The target was the ribonuclease P protein component from Planctomycetota.

Target sequence: MNNVDLSERFPKEHRLRKIPGFIRVYQHRCSVSDRLVILYGCRNEAGISRLGLSVSRKVGNAVVRNRWKRLLREAFRLSNQKLPVAIDLVVIPKRGGQPCLASLVNSLGSLSWELDRRLRKKIQGR

Starting binder sequence: EEYPLEGINYLIMAAMGLPVPKEKLEAMIAKTKAALKAYEEKYPDKEDDEDDYYFDLEDPDGNILEGGGNPSNLQQILKILEAKL

In silico complex, binder last:
């Protein structure tokens, strides 16, 4: 990848890249899923939502996995203004999924708000 | 009840204190050491940049973490896996 536009469309502050960040999300044990993906999430203090990806080799070969990653990043970018604020998300594609941009935008939108609802309950119940 | 563990990389499971089969840990440690050594031999003085994708971290079951393969992450991965062993 040598396209500067792709790098600028998914800036590093929206990326969950470091091991402690992934660990923190999974340790919250809060997940939702649909036919395409599983989302794990937790609140952050960055004020923006961030995306981490965990794509299994069981989903497909390198071409298929790279397509999943590109679609998920674009779907997240397009959804950002409609997503709940200040949530770190880790997205896991499911085997057998047939992703397209529109379906992933829909999945991220609906699942992230269900996740936000569950995260609000965990905070209030503690 | 609604936190499935399928698709979670064994590194994350180890870090969470969840059980990981010893042979999986040993396989990940060996691969991580080999990758780090190969990278250091090829680029002995290159500074790690977290925004550079060198390779993704794959566990023995094919679960891949994006960006987990850069040298700084590989050293952190070794510390986590070896502490669990």
């Amino acid at each position: 990848m040598n396209n500067v536009d792709l790098s600028e469309r998914f800036p590093k502050e929206h990326r969950l890249r470091k091991i402690p960040g992934f660990i923190r999300v999974y340790q919250h044990r809060c997940s939702v899923s649909d036919r395409l993906v599983i989302l794990y999430g937790c609140r952050n203090e960055a004020g923006i939502s961030r995306l981490g990806l965990s794509v299994s080799r069981k989903v497909g070969n390198a071409v298929v996995r790279n397509r999943w990653k590109r679609l998920l990043r674009e779907a997240f970018r397009l959804s950002n203004q409609k997503l709940p604020v200040a949530i770190d998300l880790v997205v896991i594609p499911k085997r057998g999924g047939q992703p397209c941009l529109a379906s992933l935008v829909n999945s991220l939108g609906s699942l992230s708000w269900e996740l936000d609802r569950r995260l609000r309950k965990k905070i209030q119940g503690r | 009840e609604e936190y499935p563990l399928e698709g979670i990389n064994y590194l994350i499971m180890a870090a969470m204190g969840l059980p990981v089969p010893k042979e999986k840990l040993e396989a990940m440690i060996a691969k991580t050491k080999a990758a780090l050594k190969a990278y250091e031999e090829k680029y002995p003085d290159k500074e790690d940049d977290e925004d550079d994708y060198y390779f993704d971290l794959e566990d023995p079951d094919g679960n891949i973490l994006e960006g987990g393969g850069n040298p700084s992450n590989l050293q952190q991965i070794l510390k986590i896996l070896e502490a669990k062993l």

All structures and outcomes described here were predicted by a model, and none was measured experimentally.

## Design 1

The starting binder, the first parent sequence, received p.Ala15Met + p.Tyr53Glu. Helical Ala15 had rested against target Ile23, and loop residue Tyr53 had grazed target Arg15. The calculation was indifferent, and neither change was kept. Met15 also reached target Tyr26 and Gln27, but binder Ile8, Leu11 and Ile12 lost hydrophobic contacts, which may have offset the gain.

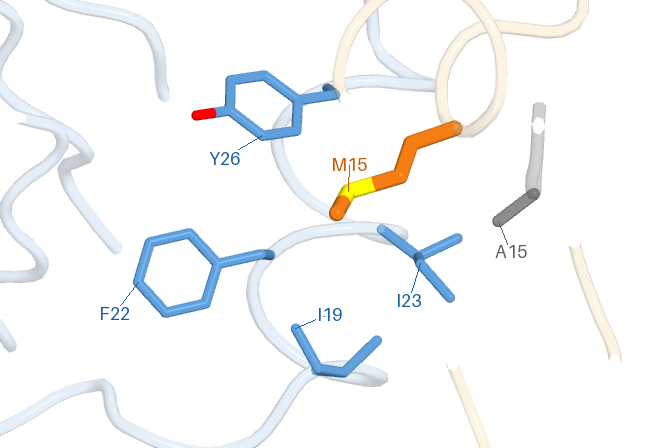
The p.Ala15Met site with target Ile19, Phe22, Ile23 and Tyr26 (old side chain gray, new orange, target residues blue). These views use one predicted model apiece and draw its polar contacts as dashes; the discussion ignores those that don't recur across predictions.

## Design 2

In p.Glu2Gln + p.Glu50Gln, two loop charges were removed. Glu2 had brushed target Ser31, while Glu50 had formed a salt bridge with target Lys18. The design was neither favored nor disfavored, and the parent sequence stood. Neither glutamine made steady contact, suggesting that this salt bridge was dispensable.

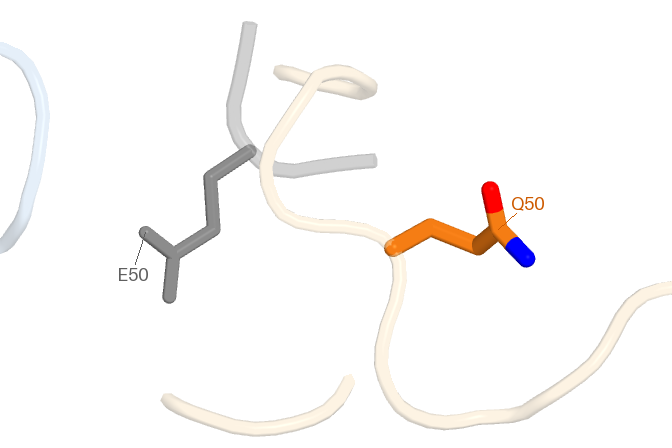
The p.Glu50Gln site, with the old binder superimposed on the new pose.

## Design 3

This design carried p.Gly7Ile + p.Glu58Gln. The loop backbone at Gly7 had hydrogen-bonded to target Ser54, and Glu58, in strand 1, had paired with the charge of target Arg57. The calculation strongly disfavored it. No reliable binding mode emerged; crowding at position 7, the lost charge, or both could have been responsible.

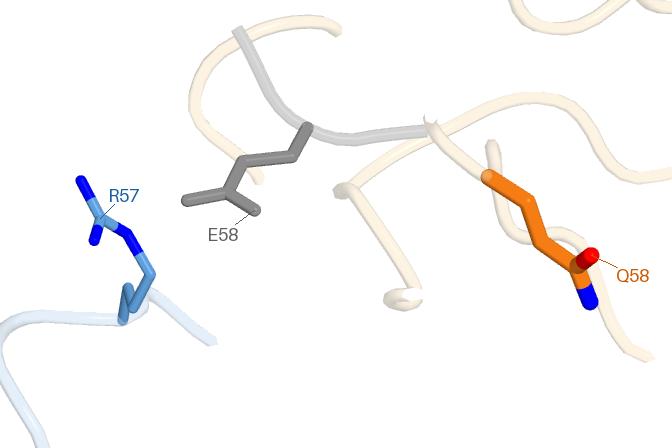
The p.Glu58Gln change overlaid on the parent pose, with target Arg57.

## Design 4

Two glycines were replaced in p.Gly7Arg + p.Gly62Ser. Through their backbones, Gly7 had bonded to target Ser54, and Gly62, in strand 2, to target Ser56 and Arg57. The pair was disfavored, and the binder could not be placed with confidence. Either site may have needed glycine's small size or conformational freedom.

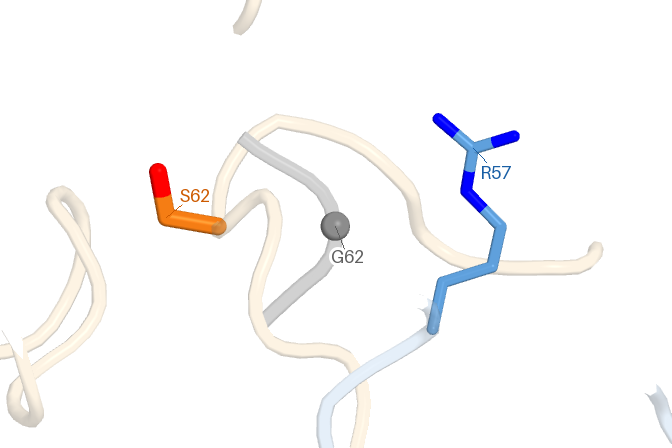
The p.Gly62Ser change overlaid on the parent pose, with target Arg57.

## Design 5

With p.Gly7Leu + p.Glu66Tyr, the same loop glycine was changed alongside Glu66 of strand 2, which had paired with the backbone of target Leu53 and formed a salt bridge with target Arg73. This combination was heavily disfavored. Its placement was uncertain, as with every Gly7 replacement, although the missing carboxylate offered another explanation.

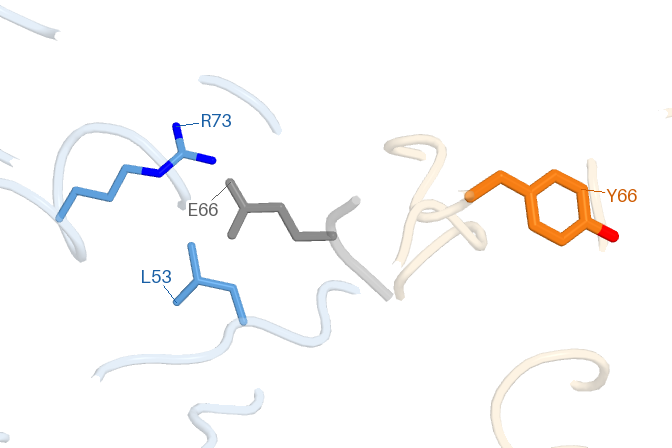
The p.Glu66Tyr change overlaid on the parent pose, with target Leu53 and Arg73.

## Design 6

The changes were p.Leu5Phe + p.Ile64Ser + p.Gly67Met. Loop residue Leu5 had skimmed target Tyr40. In strand 2, Ile64 had lain against target Val55, Arg57 and Arg65, and Gly67 had scarcely reached target Arg17.

The calculation favored the design, which became the parent sequence. Phe5 met target Tyr26 and Arg29, Ser64 gave up packing but kept the backbone bonds to target Ser54 and Val55, and Met67 settled against target Arg17, Ile19 and Phe22. Flexible, nonpolar methionine plausibly covered surface that glycine had left open, though no change was tested alone.

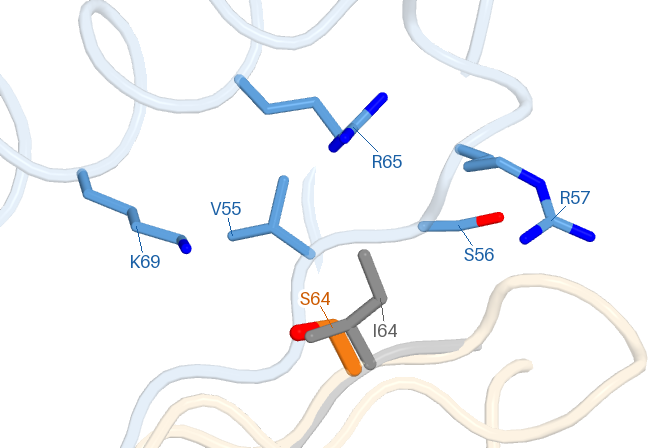
The p.Ile64Ser site with target Val55, Ser56, Arg57, Arg65 and Lys69.

## Design 7

The binder's N-terminal loop received p.Pro4Lys + p.Glu6Asp. Pro4 had lacked a steady partner in this parent, and Glu6 had leaned on target Ile38. The calculation showed no preference, so the parent sequence remained. Asp6 kept that contact and Lys4 only grazed target Tyr40, consistent with a tolerant segment.

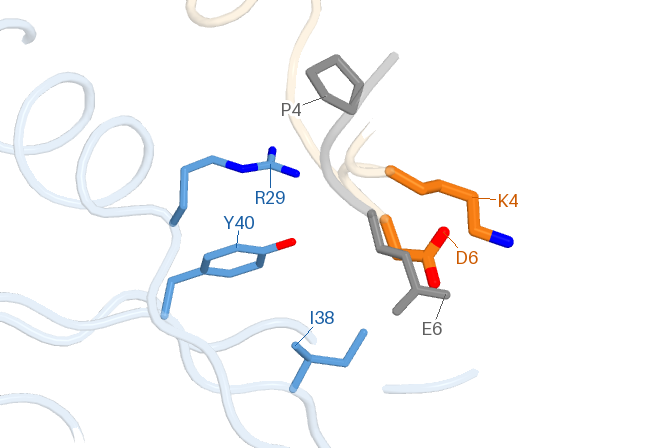
The p.Pro4Lys + p.Glu6Asp sites with target Arg29, Ile38 and Tyr40.

## Design 8

Prolines were introduced by p.Glu6Pro + p.Met67Pro, where Glu6 had touched target Ile38 and Met67 had covered target Arg17, Ile19 and Phe22. The result was strongly disfavored. Pro6 retained its partner, but Pro67 made only glancing contacts. Position 67 was the likelier cause, since proline has little reach and fits strands poorly.

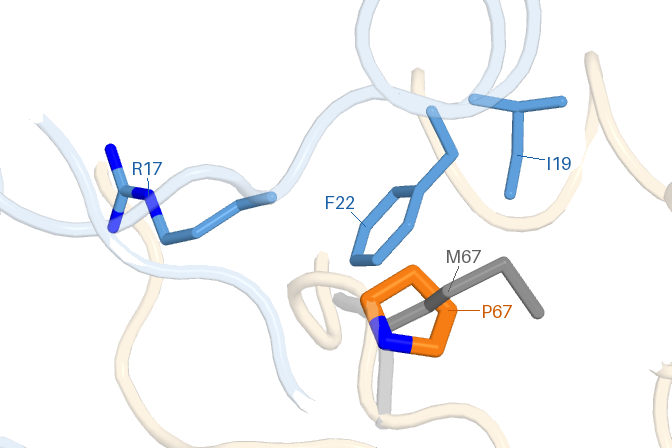
The p.Met67Pro site with target Arg17, Ile19 and Phe22.

## Design 9

Next came p.Phe5Leu + p.Ile77Met. Phe5 had contacted target Tyr26 and Arg29, and Ile77, in helix 3, target Ile19. The design came out level with the parent sequence and was not adopted. Met77 preserved its contact while Leu5 held none steadily, so the aromatic ring was probably not essential.

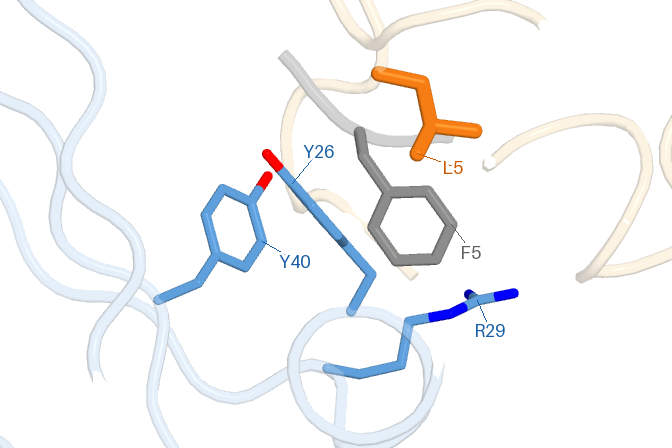
The p.Phe5Leu site with target Tyr26, Arg29 and Tyr40.

## Design 10

In p.Phe5Lys + p.Glu6Lys, lysines replaced the loop residues lying against target Tyr26, Arg29 and Ile38. Favored by the calculation, this design became the parent sequence. Lys5 had no steady partner and Lys6 hardly reached target Ile38, while binder Gln76 gained packing against target Ile19 and Pro20. Other contacts were lost, and the overall pattern did not clearly explain the result.

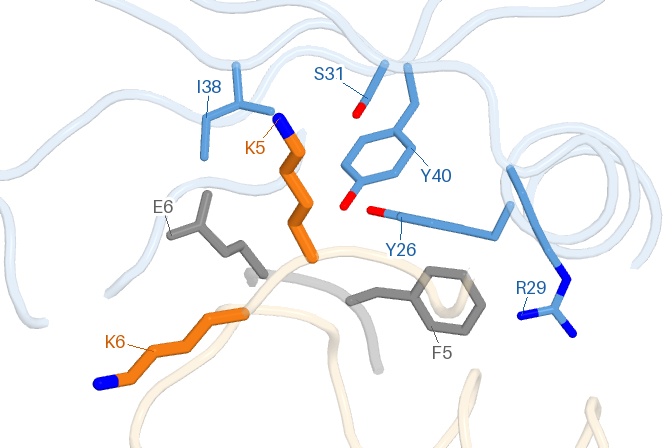
The p.Phe5Lys + p.Glu6Lys sites with target Tyr26, Arg29, Ser31, Ile38 and Tyr40.

## Design 11

The pair p.Lys5Leu + p.Met67Gly restored two starting residues. Lys5 had made no lasting contact, whereas Met67 had sat against target Ile19 and Phe22. The calculation disfavored the reversion by a wide margin and gave no dependable pose. Loss of methionine's hydrophobic packing was the most plausible reason.

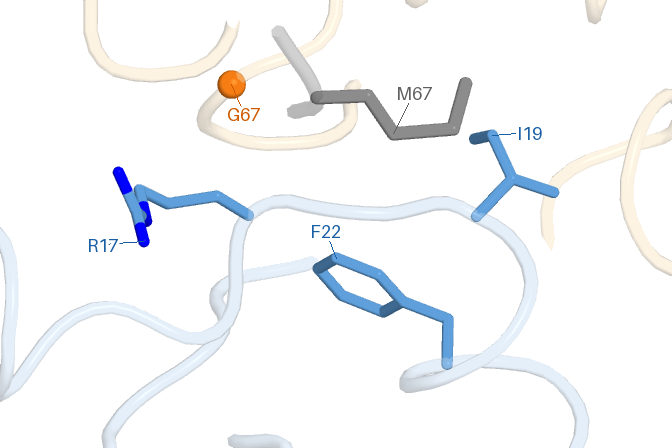
The p.Met67Gly site with target Arg17, Ile19 and Phe22.

## Design 12

Two aspartates were exchanged in p.Asp56Lys + p.Asp61Gly. Asp56, in strand 1, had formed a salt bridge with target Lys69, and loop residue Asp61 had brushed target Arg57 and Lys58. The design was disfavored. Lys56 now lay near target Lys69, probably turning attraction into repulsion, although Gly61 may also have contributed.

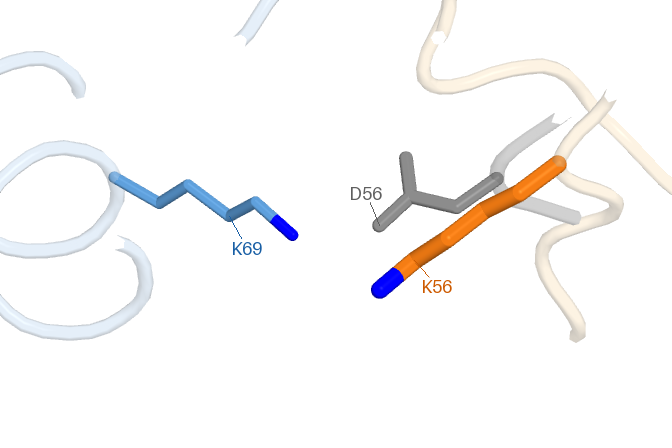
The p.Asp56Lys site with target Lys69.

## Design 13

This design combined p.Leu11Met + p.Asp51Asn. Leu11, in helix 1, had packed against target Ile19, and loop residue Asp51 against target Lys12. The calculation favored the pair, and both changes entered the parent sequence. Each new residue kept the same partner, and binder Met67 regained target Arg17. A subtly better fit was possible, but the contacts singled out neither change.

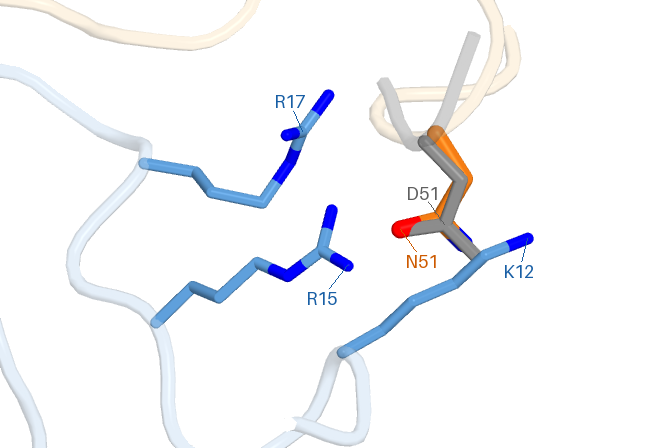
The p.Asp51Asn site with target Lys12, Arg15 and Arg17.

## Design 14

In p.Asn51Asp + p.Met67Pro, the outgoing asparagine had touched target Lys12, and the methionine target Arg17, Ile19 and Phe22. The design was sharply disfavored. The binder shifted, Asp51 moved onto target Arg17, Pro67 retained only target Phe22, and binder Ile8 and Ile12 lost packing. Because earlier parents had tolerated Asp51, proline again seemed the main liability.

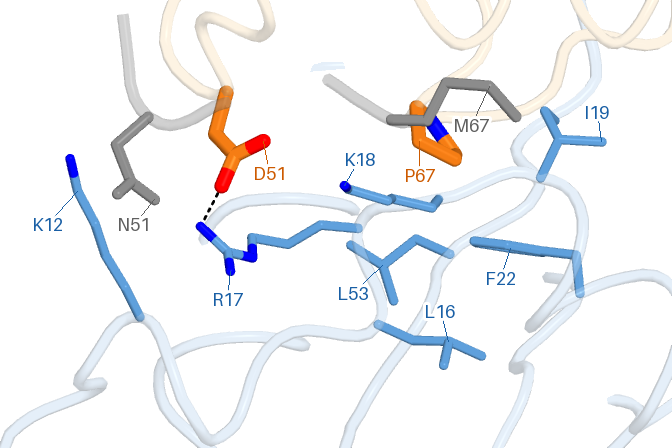
The p.Asn51Asp + p.Met67Pro sites with target Lys12, Leu16, Arg17, Lys18, Ile19, Phe22 and Leu53.

## Design 15

The parent sequence received p.Glu58Val + p.Ser64Tyr + p.Gln76Arg. Glu58 had formed a salt bridge with target Arg57, Ser64 had bonded to target Ser54 and Val55, and Gln76, in helix 3, had contacted target Ile19 and Pro20. The calculation strongly disfavored the set. Tyr64 added contacts with target Arg57 and Arg65, but the salt bridge vanished and Arg76 kept only target Pro20. Those losses may have outweighed the added packing.

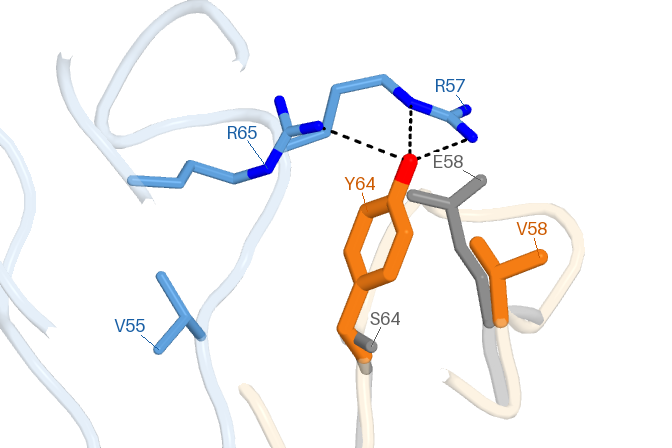
The p.Glu58Val + p.Ser64Tyr sites with target Val55, Arg57 and Arg65.

## Design 16

Here the changes were p.Met16Tyr + p.Tyr54Phe + p.Asn73Met. Met16 (helix 1) had spanned target Tyr26, Gln27 and Arg29. Tyr54 (strand 1) had hydrogen-bonded to target Arg15, and Asn73 (helix 3) to the backbone of target Arg17 and Ile19. Together they were heavily disfavored. Tyr16 found new bonds to the target backbone, but the nonpolar Phe54 and Met73 could not reproduce their predecessors' hydrogen bonds, a likely cost.

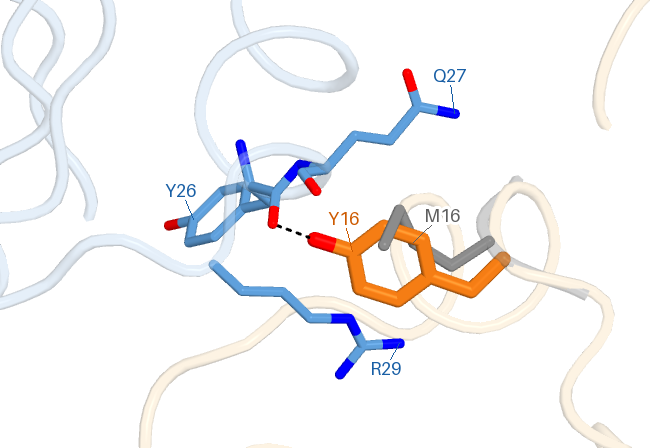
The p.Met16Tyr site with target Tyr26, Gln27 and Arg29.

## Design 17

Larger side chains arrived with p.Ile12Tyr + p.Ser64Thr. Ile12, in helix 1, had nestled among target Phe22, Ile23 and Tyr26, and Ser64 had paired backbone to backbone with target Val55. The calculation disfavored this design by a large margin. Tyr12 kept the same neighbors, while Thr64 bonded to target Val55 through its side chain instead. Disturbed strand pairing or an ill-fitting tyrosine may have been to blame.

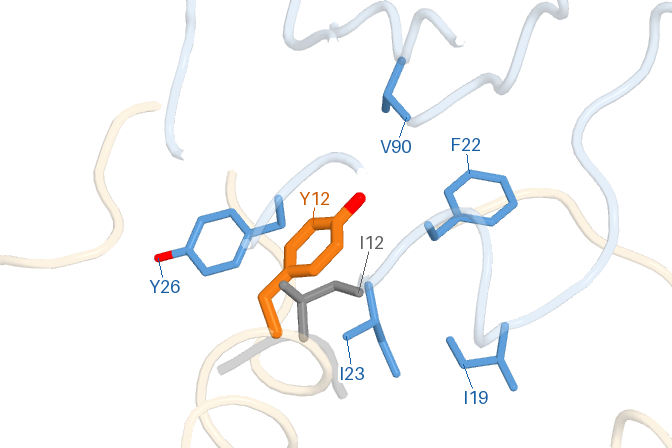
The p.Ile12Tyr site with target Ile19, Phe22, Ile23, Tyr26 and Val90.

## Design 18

This design carried p.Asp59Trp + p.Gly68Asp + p.Asn73Gly. Asp59 (strand 1) had grazed target Arg57, Gly68 (strand 2) had paired with the backbone of target Arg17, and Asn73 had bonded to target Arg17 and Ile19. It was strongly disfavored. Asp68 gained a salt bridge with target Arg17, but Trp59 and Gly73 made no steady contact, and binder Ile12 lost packing. The new charge pair apparently could not compensate.

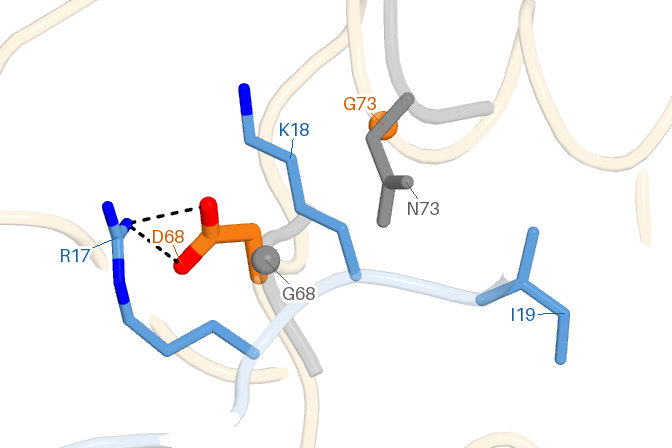
The p.Gly68Asp + p.Asn73Gly sites with target Arg17, Lys18 and Ile19.

## Design 19

Strand 2 received p.Gly62Asn + p.Ser64Thr, at residues whose backbones had paired with target Arg57 and Val55, respectively. The calculation heavily disfavored the design and left its placement uncertain. Disruption of the strand pairing was a reasonable, unconfirmed explanation.

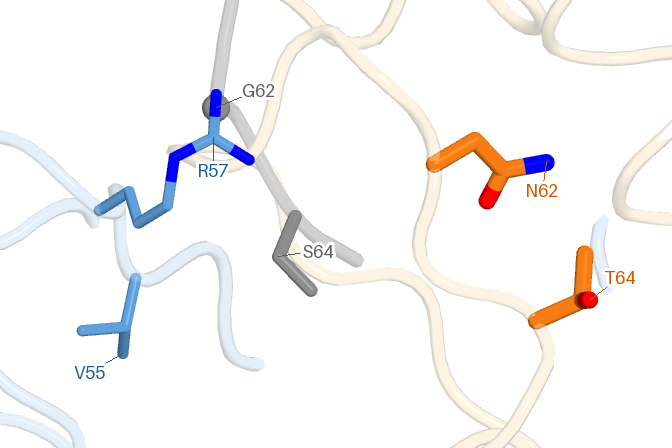
The p.Gly62Asn + p.Ser64Thr changes overlaid on the parent pose, with target Val55 and Arg57.

## Final sequence and target preferences

Design 13 was the best overall and was strongly favored over the start, from which it differed by p.Leu5Lys + p.Glu6Lys + p.Leu11Met + p.Asp51Asn + p.Ile64Ser + p.Gly67Met. Its interface was predicted with confidence.

Final binder sequence: EEYPKKGINYMIMAAMGLPVPKEKLEAMIAKTKAALKAYEEKYPDKEDDENDYYFDLEDPDGNSLEMGGNPSNLQQILKILEAKL

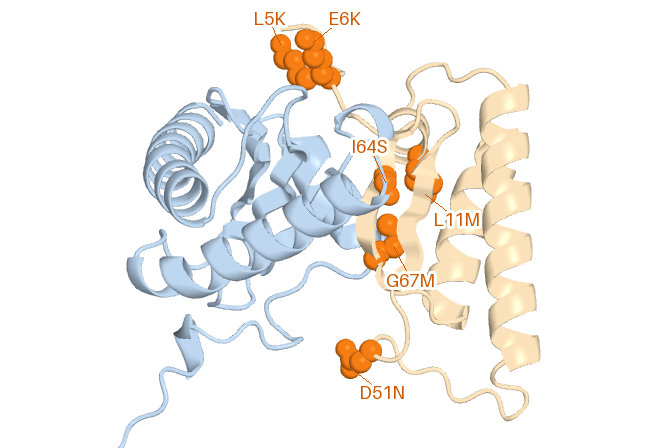
The final complex, with the target pale blue, the binder pale orange and side chains differing from the start as orange spheres.

Because changes always came in groups, preferences at single positions remained inferences. The predictions favored a binder strand paired with the backbone of target Leu53, Val55 and Arg57, with small residues at binder Gly62 and Ser64. They also favored nonpolar cover for target Ile19, Phe22, Ile23 and Tyr26, supplied by binder Ile8, Met11, Ile12, Ala15, Met16, Ile77, Ile80 and, notably, the long side chain of Met67.

Around this core, the favored designs kept acidic binder Asp56, Glu58 and Glu66 opposite target Lys69, Arg57 and Arg73, along with hydrogen-bonding side chains at binder Tyr54 and Asn73. Binder positions 4 to 6 accepted varied residues, with lysines at 5 and 6 favored together. The predictions argued against designs that replaced binder Gly7, Gly62 or Gly68, put proline or glycine at 67, enlarged Ile12 or Ser64, removed the polar groups at 54 and 73, or neutralized or reversed the charges at 56, 58 and 66.